The target is a DUF1828 domain-containing protein.

Target sequence: MNFSKATITGMNGKQFTEYLTPFKDDVGDNVTFVYDTDIKAYTDDAYCMFELTNAGISDDYQHRIMQKVADKYGCKFSDDELLSNESTALLQAMLAVYAWIKLKEME

Starting nanobody, numbered sequentially along its chain: QVQLQESGGGLVQPGGSLRLSCAASGSLFEYRYNGWYRQPPGKQREWVATIFYSGNPLYADSVKGRFAISRDNAKNTVYLQMNDLKPEDTAVYYCNAKSRSDDSWGQGTQVTVSS

Predicted starting complex, target first:
């Protein structure tokens, strides 16, 4: 699966490769992730933790959710980021978090 | 722990622009994202915009196309450019820096949009 990509510049002038996927949720957010050249891994850039925070989930519960999702999909959860050498594994993990938030909103 | 100080607020007419600044007293390198929140009179604080470590921005629907978040890494400063301001944008605006171990907030700057 090929995603659109671009080089972007972040903190300290550090460059990332941004991947834009065709997946969206019902609220219109495009799913994106980045490749971090320093750690040589794909990452969600802490976007999932931000979405959980914005959904009002407590910090401890956020960490438990993220660790469980990371374990389920073979990703690492470190420093508020999901990480993987496999972009498809990362994407599956991210989509699982978004789906959980959406289901929580329907309760 | 980083200390955050907002500036650039004030009184502006509808349709006007303001640029808010959030100066950090220390390094922002350990923070995963920086954000702007606002508290309108008599209402709960609400999210406005976030800039992530990679430089990607995200915006609340109510401000998309009108507001732009940016960051000057050399100055440890986060900005919020607010264009086409409306009376409903009246609020105290707060800057935020978030990491696993720290959730730092500024003291706020008042923005008033009024004829």
């Amino acid at each position: 699966m090929n995603f659109s990509k671009a080089t972007i510049t972040g903190m300290n002038g550090k460059q990332f490769t941004e991947y834009l996927t065709p997946f969206k949720d019902d609220v219109g957010d495009n799913v994106t992730f980045v490749y971090d050249t320093d750690i040589k891994a794909y990452t969600d850039d802490a976007y999932c933790m931000f979405e959980l925070t914005n959904a009002g989930i407590s910090d401890d519960y956020q960490h438990r959710i993220m660790q469980k999702v990371a374990d389920k999909y073979g990703c690492k959860f470190s420093d508020d980021e999901l990480l993987s050498n496999e972009s498809t594994a990362l994407l599956q993990a991210m989509l699982a978090v978004y789906a959980w938030i959406k289901l929580k909103e329907m309760e | 722990q980083v200390q955050l100080q907002e500036s650039g607020g004030g009184l502006v007419q509808p349709g006007g622009s303001l640029r808010l600044s959030c100066a950090a007293s220390g390094s922002l390198f350990e923070y995963r994202y920086n954000g702007w929140y606002r508290q309108p009179p008599g209402k709960q604080r609400e999210w406005v915009a976030t800039i992530f470590y990679s430089g990607n921005p995200l915006y609340a629907d109510s401000v998309k196309g009108r507001f732009a978040i940016s960051r000057d890494n050399a100055k440890n400063t986060v900005y919020l450019q607010m264009n086409d301001l409306k009376p409903e944008d009246t609020a105290v605006y707060y800057c935020n820096a978030k990491s696993r171990s720290d959730d730092s907030w500024g003291q706020g700057t008042q923005v008033t949009v009024s004829s």

All structures and binding effects here are computed predictions, not laboratory measurements.

The first mutant carries S54T and R100E. In the binder's CDR2 loop, Ser54 touches target Phe16 and hydrogen-bonds to Asp45; in CDR3, Arg100 bonds to target His63 and the backbone-linked partner Asp80. Is this mutant predicted to outperform the starting design at binding?

Prediction: No, it underperforms. Glu100 loses His63 and sits near target Asp79 and Asp80, where like charges probably repel. Thr54 also gives up a backbone hydrogen bond to Asp45, so either edit could contribute.

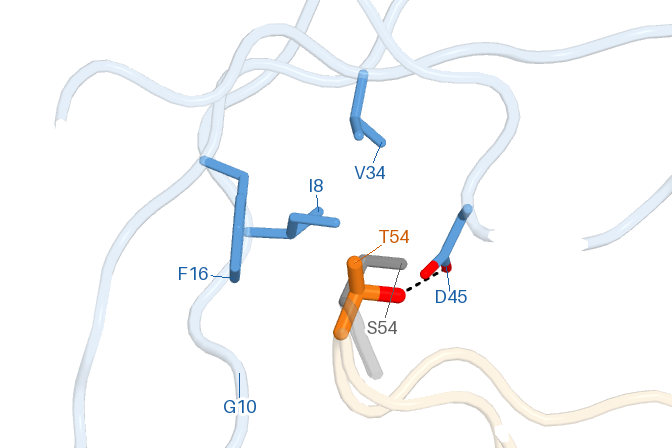
S54T near target Phe16 and Asp45, with the old side chain gray, the new one orange and target residues blue. Throughout, dashed lines are the polar contacts of just the one model drawn; the text counts only contacts that most of the models share.

Binder Pro57 in CDR2 has no lasting target contact, while Arg100 lies against target His63. Should P57T with R100G let the binder engage the target more strongly?

Prediction: Yes, more strongly. Thr57 also stays clear of the target. Gly100 gives up His63 but keeps the backbone hydrogen bond to Asp80, which binder Arg32 now touches too. Added flexibility may help the loops settle, though the contacts do not clearly explain the gain. Both edits carry forward.

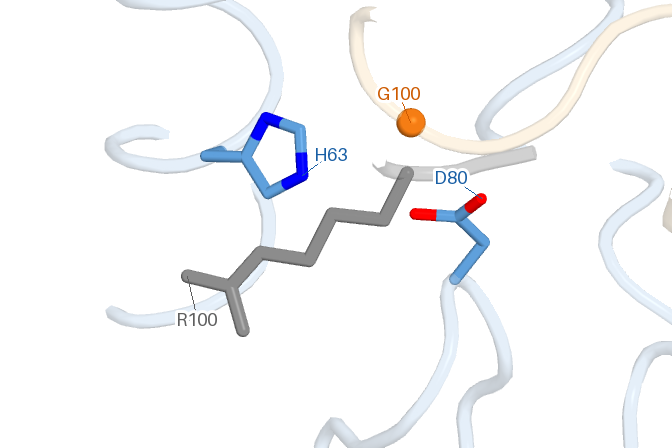
R100G beside target His63 and Asp80.

Binder Phe52 in CDR2 rests against target Tyr47 and Phe50, and Gly100 bonds to Asp80. Does the model suggest that F52V with G100Y favours binding or disfavours it?

Prediction: Disfavours it heavily. The mutant cannot be placed reliably on the target. Valine may be too small for the aromatic patch, or tyrosine too bulky at position 100.

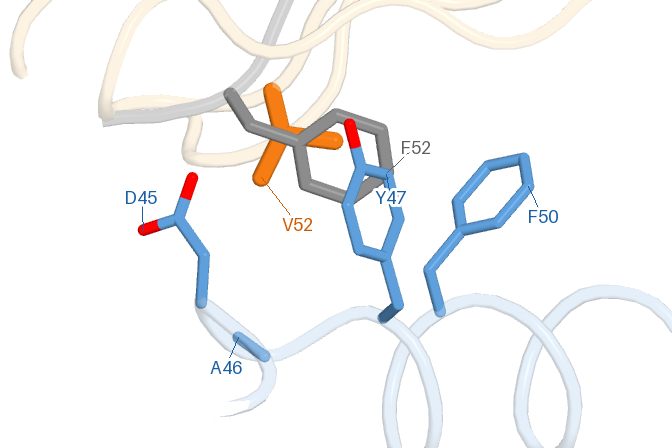
F52V near target Tyr47 and Phe50.

The next mutant combines F52R, Y53L and G100K. Beside Phe52, binder Tyr53 covers target Met11 and Phe16 and pairs its backbone with Met11. Are these edits predicted to be favourable or unfavourable for binding?

Prediction: Very unfavourable. Again no dependable binding position emerges. Putting a charge against the target's aromatic helix residues is a plausible cause, but the edits cannot be separated.

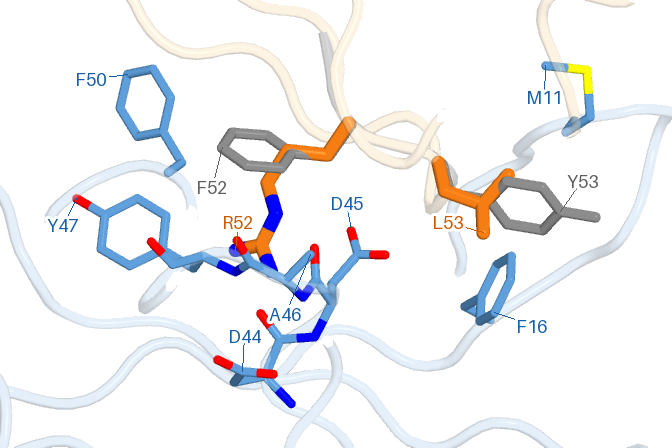
F52R and Y53L laid onto the earlier design's pose, near target Met11, Phe16, Tyr47 and Phe50.

Binder Ser54 now touches target Phe16 and Val34 and bonds to Asp45 and the Gly10 backbone, while Gly55 grazes Thr9 and Gly10. Is a mutant with S54L, G55L and G100H expected to outperform the best design so far?

Prediction: No, it underperforms badly, and its placement is uncertain. Each edit enlarges a small residue, and the leucines may crowd the turn where it meets the target's strand.

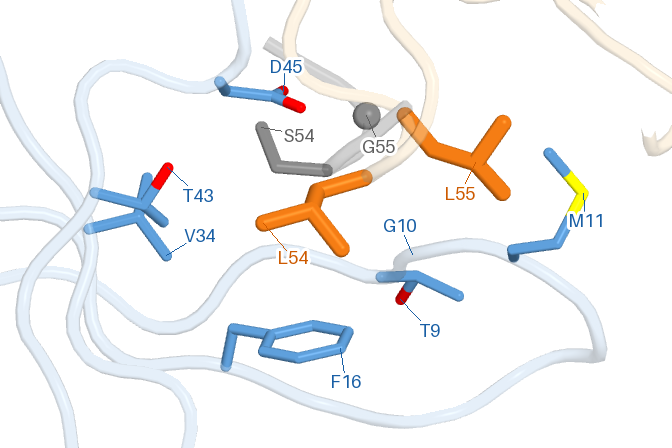
S54L and G55L near target Thr9, Gly10, Phe16 and Asp45.

Binder Thr50, like Phe52, leans on target Phe50. Should T50I, F52V and G100S let the binder engage the target more strongly?

Prediction: No, far less strongly. Ile50 still touches Phe50 and Ser100 keeps the Asp80 bond, but Val52 reaches only Asp45 and Tyr47. Binder Phe29 and Arg32 also lose target Asn12 and Ala46, respectively. Every replacement of Phe52 has accompanied a large drop, suggesting that its ring matters, though none is tested alone.

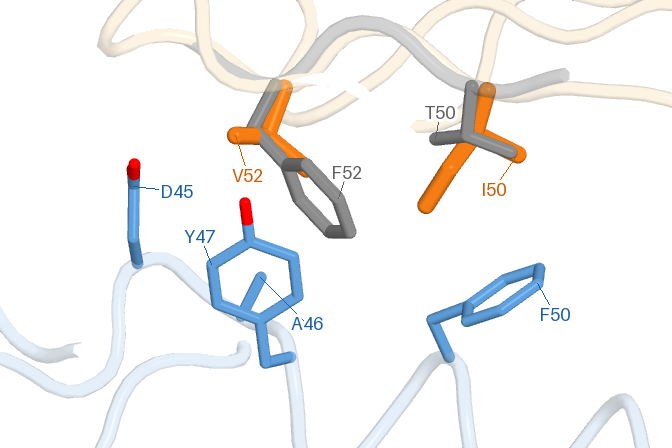
F52V and T50I near target Tyr47 and Phe50.

Binder Tyr33 in CDR1 also contacts target Phe50. Is Y33G, together with G100R beside target Asp80, predicted to favour binding or disfavour it?

Prediction: Disfavours it heavily, leaving no trustworthy model of the complex. The starting design accommodates Arg100, so losing the Tyr33 ring is the likelier cause.

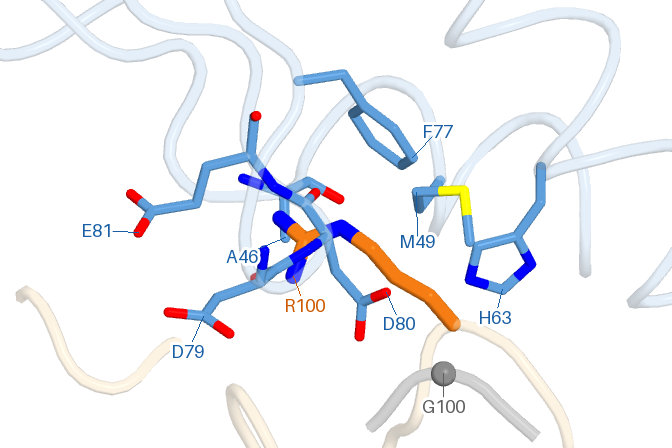
G100R laid onto the earlier design's pose, near target His63, Asp79, Asp80 and Glu81.

Y33F removes the hydroxyl from that same ring, and S54K replaces the serine bonded to target Gly10 and Asp45. Is the pair expected to be favourable or unfavourable for binding?

Prediction: Very unfavourable. Phe33 keeps target Phe50 and adds Met49, and Lys54 forms a salt bridge with Glu81. However, the Gly10 bond disappears and binder Tyr53 leaves Phe16. The long lysine may displace the turn, at a cost its salt bridge cannot repay.

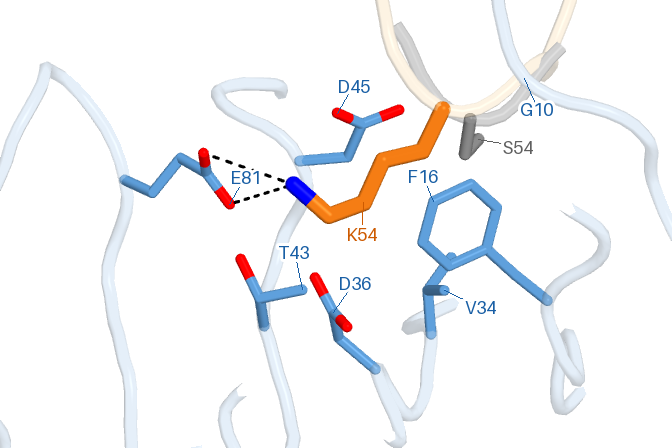
S54K among target Phe16, Asp36, Asp45 and Glu81.

Binder Leu28 in CDR1 only brushes target Met11, while Tyr53 and Ser54 sit against Phe16. Is the L28P, Y53S and S54A mutant predicted to outperform the best design so far?

Prediction: No, it underperforms. Pro28 makes no regular contact, Ser53 keeps only its backbone bond to Met11, and Ala54 loses Gly10 and the side-chain bond to Asp45. Binder Lys98 also loses its salt bridge with target Asp59. The smaller CDR2 side chains probably sacrifice both packing and polar support.

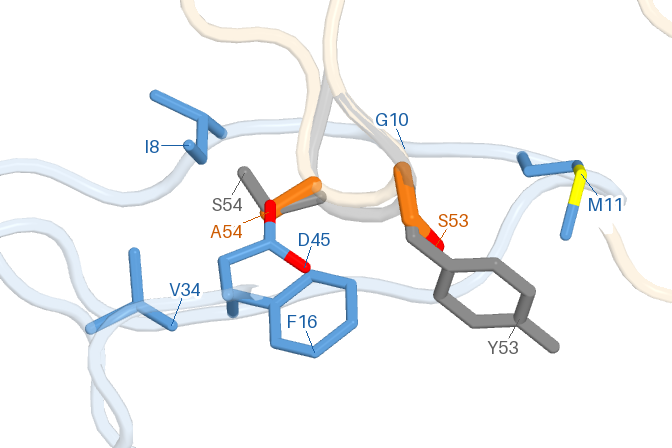
S54A and Y53S near target Met11, Phe16 and Asp45.

On its own, S54T adds a methyl group to the serine lying among target Gly10, Phe16, Val34 and Asp45. Should it let the binder engage the target more strongly?

Prediction: No, far less strongly. Thr54 retains the packing and a hydrogen bond to Asp45, but the backbone bonds to Gly10 and Asp45 are gone. Branching may shift the turn, which seems costly with this set of neighbouring residues.

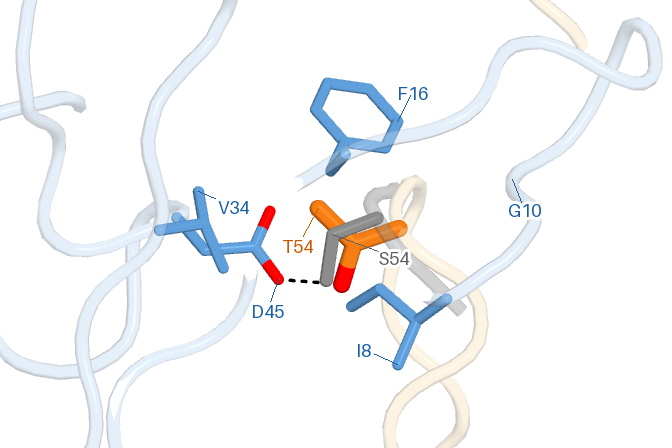
S54T among target Gly10, Phe16, Val34 and Asp45.

Binder Phe29 in CDR1 lies over target Met11 and Asn12, and Gly55 skims Thr9 and Gly10. Does the model suggest that F29M with G55L favours binding or disfavours it?

Prediction: Disfavours it heavily. Met29 keeps the same partners and Leu55 touches Gly10, but binder Tyr53 and Ser54 lose their backbone pairing with target Met11 and Gly10. Glycine can adopt backbone angles that strain leucine, so G55L may distort the turn.

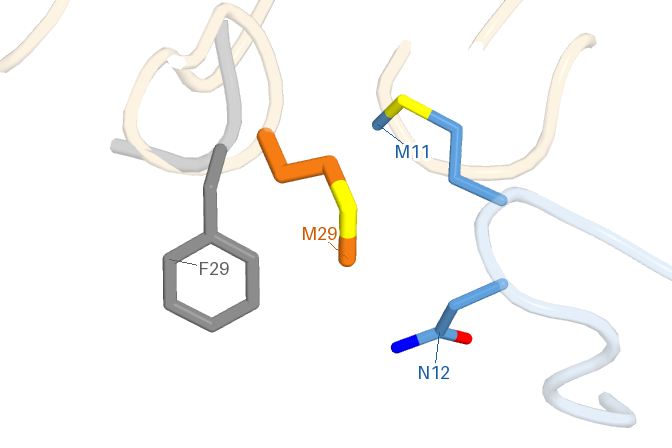
F29M beside target Met11 and Asn12.

L28Y and Y53N change binder residues near target Met11, and N56H replaces a CDR2 asparagine bonded to target Glu18 and Thr32. Are they predicted to be favourable or unfavourable for binding?

Prediction: Unfavourable. Tyr28 finds no stable partner, and His56 keeps only the Glu18 bond. Asn53 preserves the backbone pairing but no longer covers Met11 and Phe16, again suggesting that these greasy residues prefer a large ring.

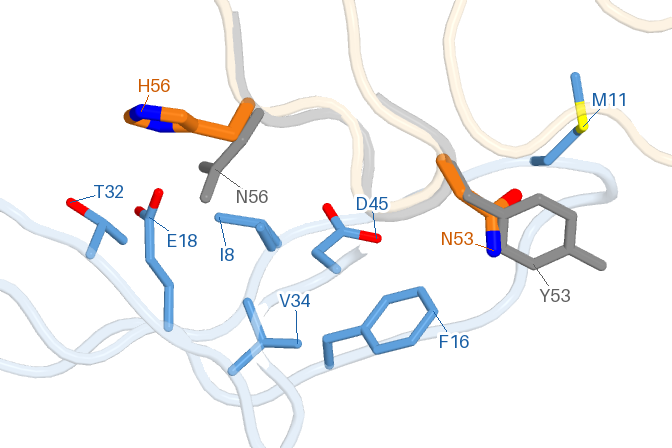
N56H and Y53N near target Met11, Phe16, Glu18 and Thr32.

Binder Leu58 in CDR2 touches target Tyr47 and Phe50. Is L58Q, combined with L28P beside target Met11, expected to outperform the best design so far?

Prediction: No, it underperforms. Gln58 keeps Tyr47 but loses Phe50 without gaining a polar partner, which may explain the decline. Pro28 could contribute too: binder Phe29 loses target Asn12, as it does in each mutant edited at position 28.

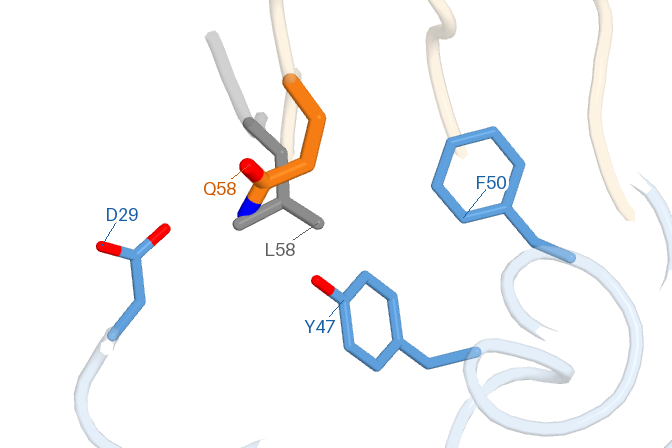
L58Q near target Asp29, Tyr47 and Phe50.

Binder Ser101 in CDR3 makes only slight contact with target Asp59. Should S101Y let the binder engage the target more strongly?

Prediction: Yes, more strongly. Tyr101 lies along target Asp59, Asp60 and His63 and hydrogen-bonds to Asp60, while framework Trp47 gains target Asn54. Tyrosine's broad ring and polar tip probably suit a helix surface that serine hardly reaches. This edit carries forward.

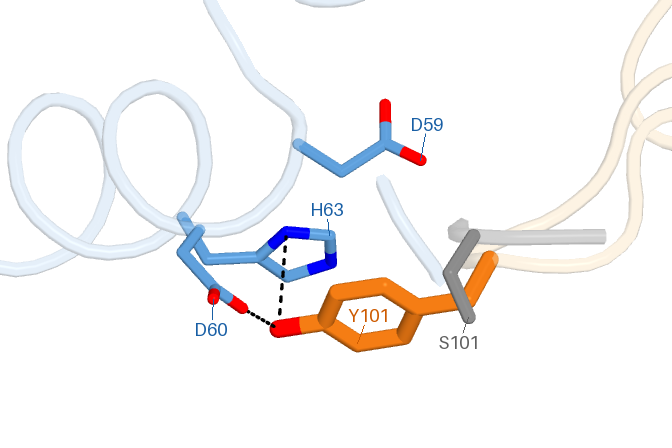
S101Y beside target Asp59, Asp60 and His63.

Binder Tyr53 still covers target Met11 and Phe16, and Ser54 bonds to Asp45. Is Y53G with S54T predicted to favour binding or disfavour it?

Prediction: Disfavours it heavily. Thr54 keeps its bonds to Asp45, but Gly53 loses both the packing and the backbone pairing with Met11. Removing the tyrosine is therefore the likelier cause.

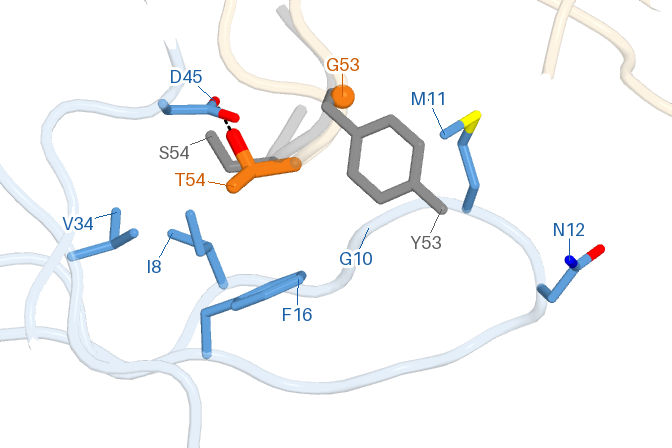
S54T and Y53G near target Met11, Phe16 and Asp45.

Binder Arg32 in CDR1 forms a salt bridge with target Glu81, Asn56 bonds to Glu18, and Leu58 touches Tyr47 and Phe50. Are R32S, N56R and L58K expected to be favourable or unfavourable for binding?

Prediction: Favourable. Ser32 trades the salt bridge for a hydrogen bond to target Asp80. Arg56 stretches across Ile8, Glu18 and Val34, bonds to Thr32 and the Asp44 backbone, and forms a salt bridge with Asp45. Lys58 loses Phe50 but keeps Tyr47 and pairs with Asp29. Long, positive side chains plausibly suit this acidic surface, though no edit can be credited alone. All three carry forward.

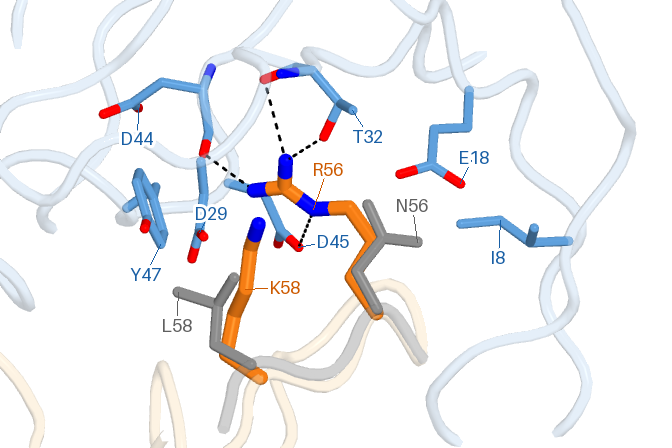
N56R and L58K near target Glu18, Asp29, Thr32, Asp45 and Tyr47.

With those edits in place, binder Ser54 bonds to target Gly10 and Asp45 and touches Phe16 and Val34. Is the S54T mutant predicted to outperform the best design so far?

Prediction: No, they perform alike. Thr54 again loses the backbone bonds, along with Val34, yet the earlier penalty is absent. Binder Arg56, which also holds Asp45 and Val34, may compensate. Ser54 stays.

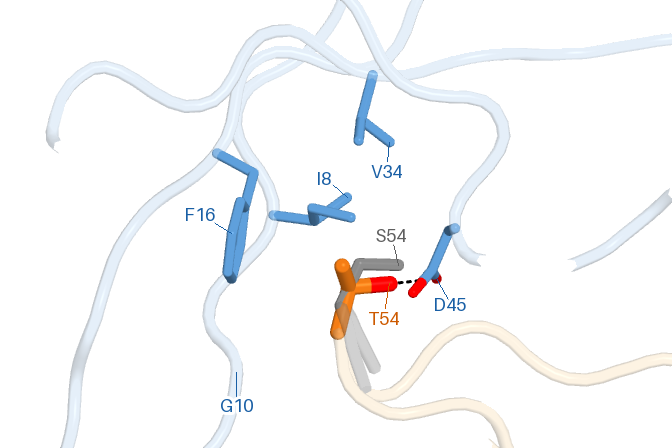
S54T near target Gly10, Phe16, Val34 and Asp45.

The best design overall carries R32S, N56R, P57T, L58K, R100G and S101Y. It has a confidently modelled interface and is predicted to bind far better than the starting design.

Final sequence: QVQLQESGGGLVQPGGSLRLSCAASGSLFEYSYNGWYRQPPGKQREWVATIFYSGRTKYADSVKGRFAISRDNAKNTVYLQMNDLKPEDTAVYYCNAKSGYDDSWGQGTQVTVSS

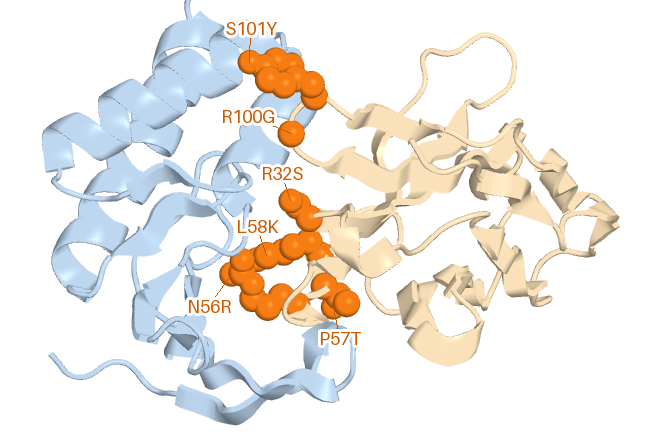
The final complex, with the target pale blue, the binder pale orange and side chains that differ from the start as orange spheres.

For this target, the predictions favour aromatic rings at binder positions 33 and 52 against target Phe50, with Phe52 also meeting Tyr47, and at position 53 against Met11 and Phe16. They favour a compact Ser54–Gly55 turn that lets CDR2 pair with the target's strand while serine bonds to Asp45. Around this core, they favour Arg56, Lys58 and Lys98 facing target Asp45, Asp29 and Asp59, small residues at positions 32 and 100 beside Asp80, and Tyr101 along the helix bearing Asp60 and His63.

They argue against shrinking the core aromatics, crowding positions 54 and 55, or placing a negative charge near target Asp79 and Asp80, although most of that evidence comes from combined edits. Even threonine at position 54 offers no predicted gain, and its cost depends on the rest of the binder.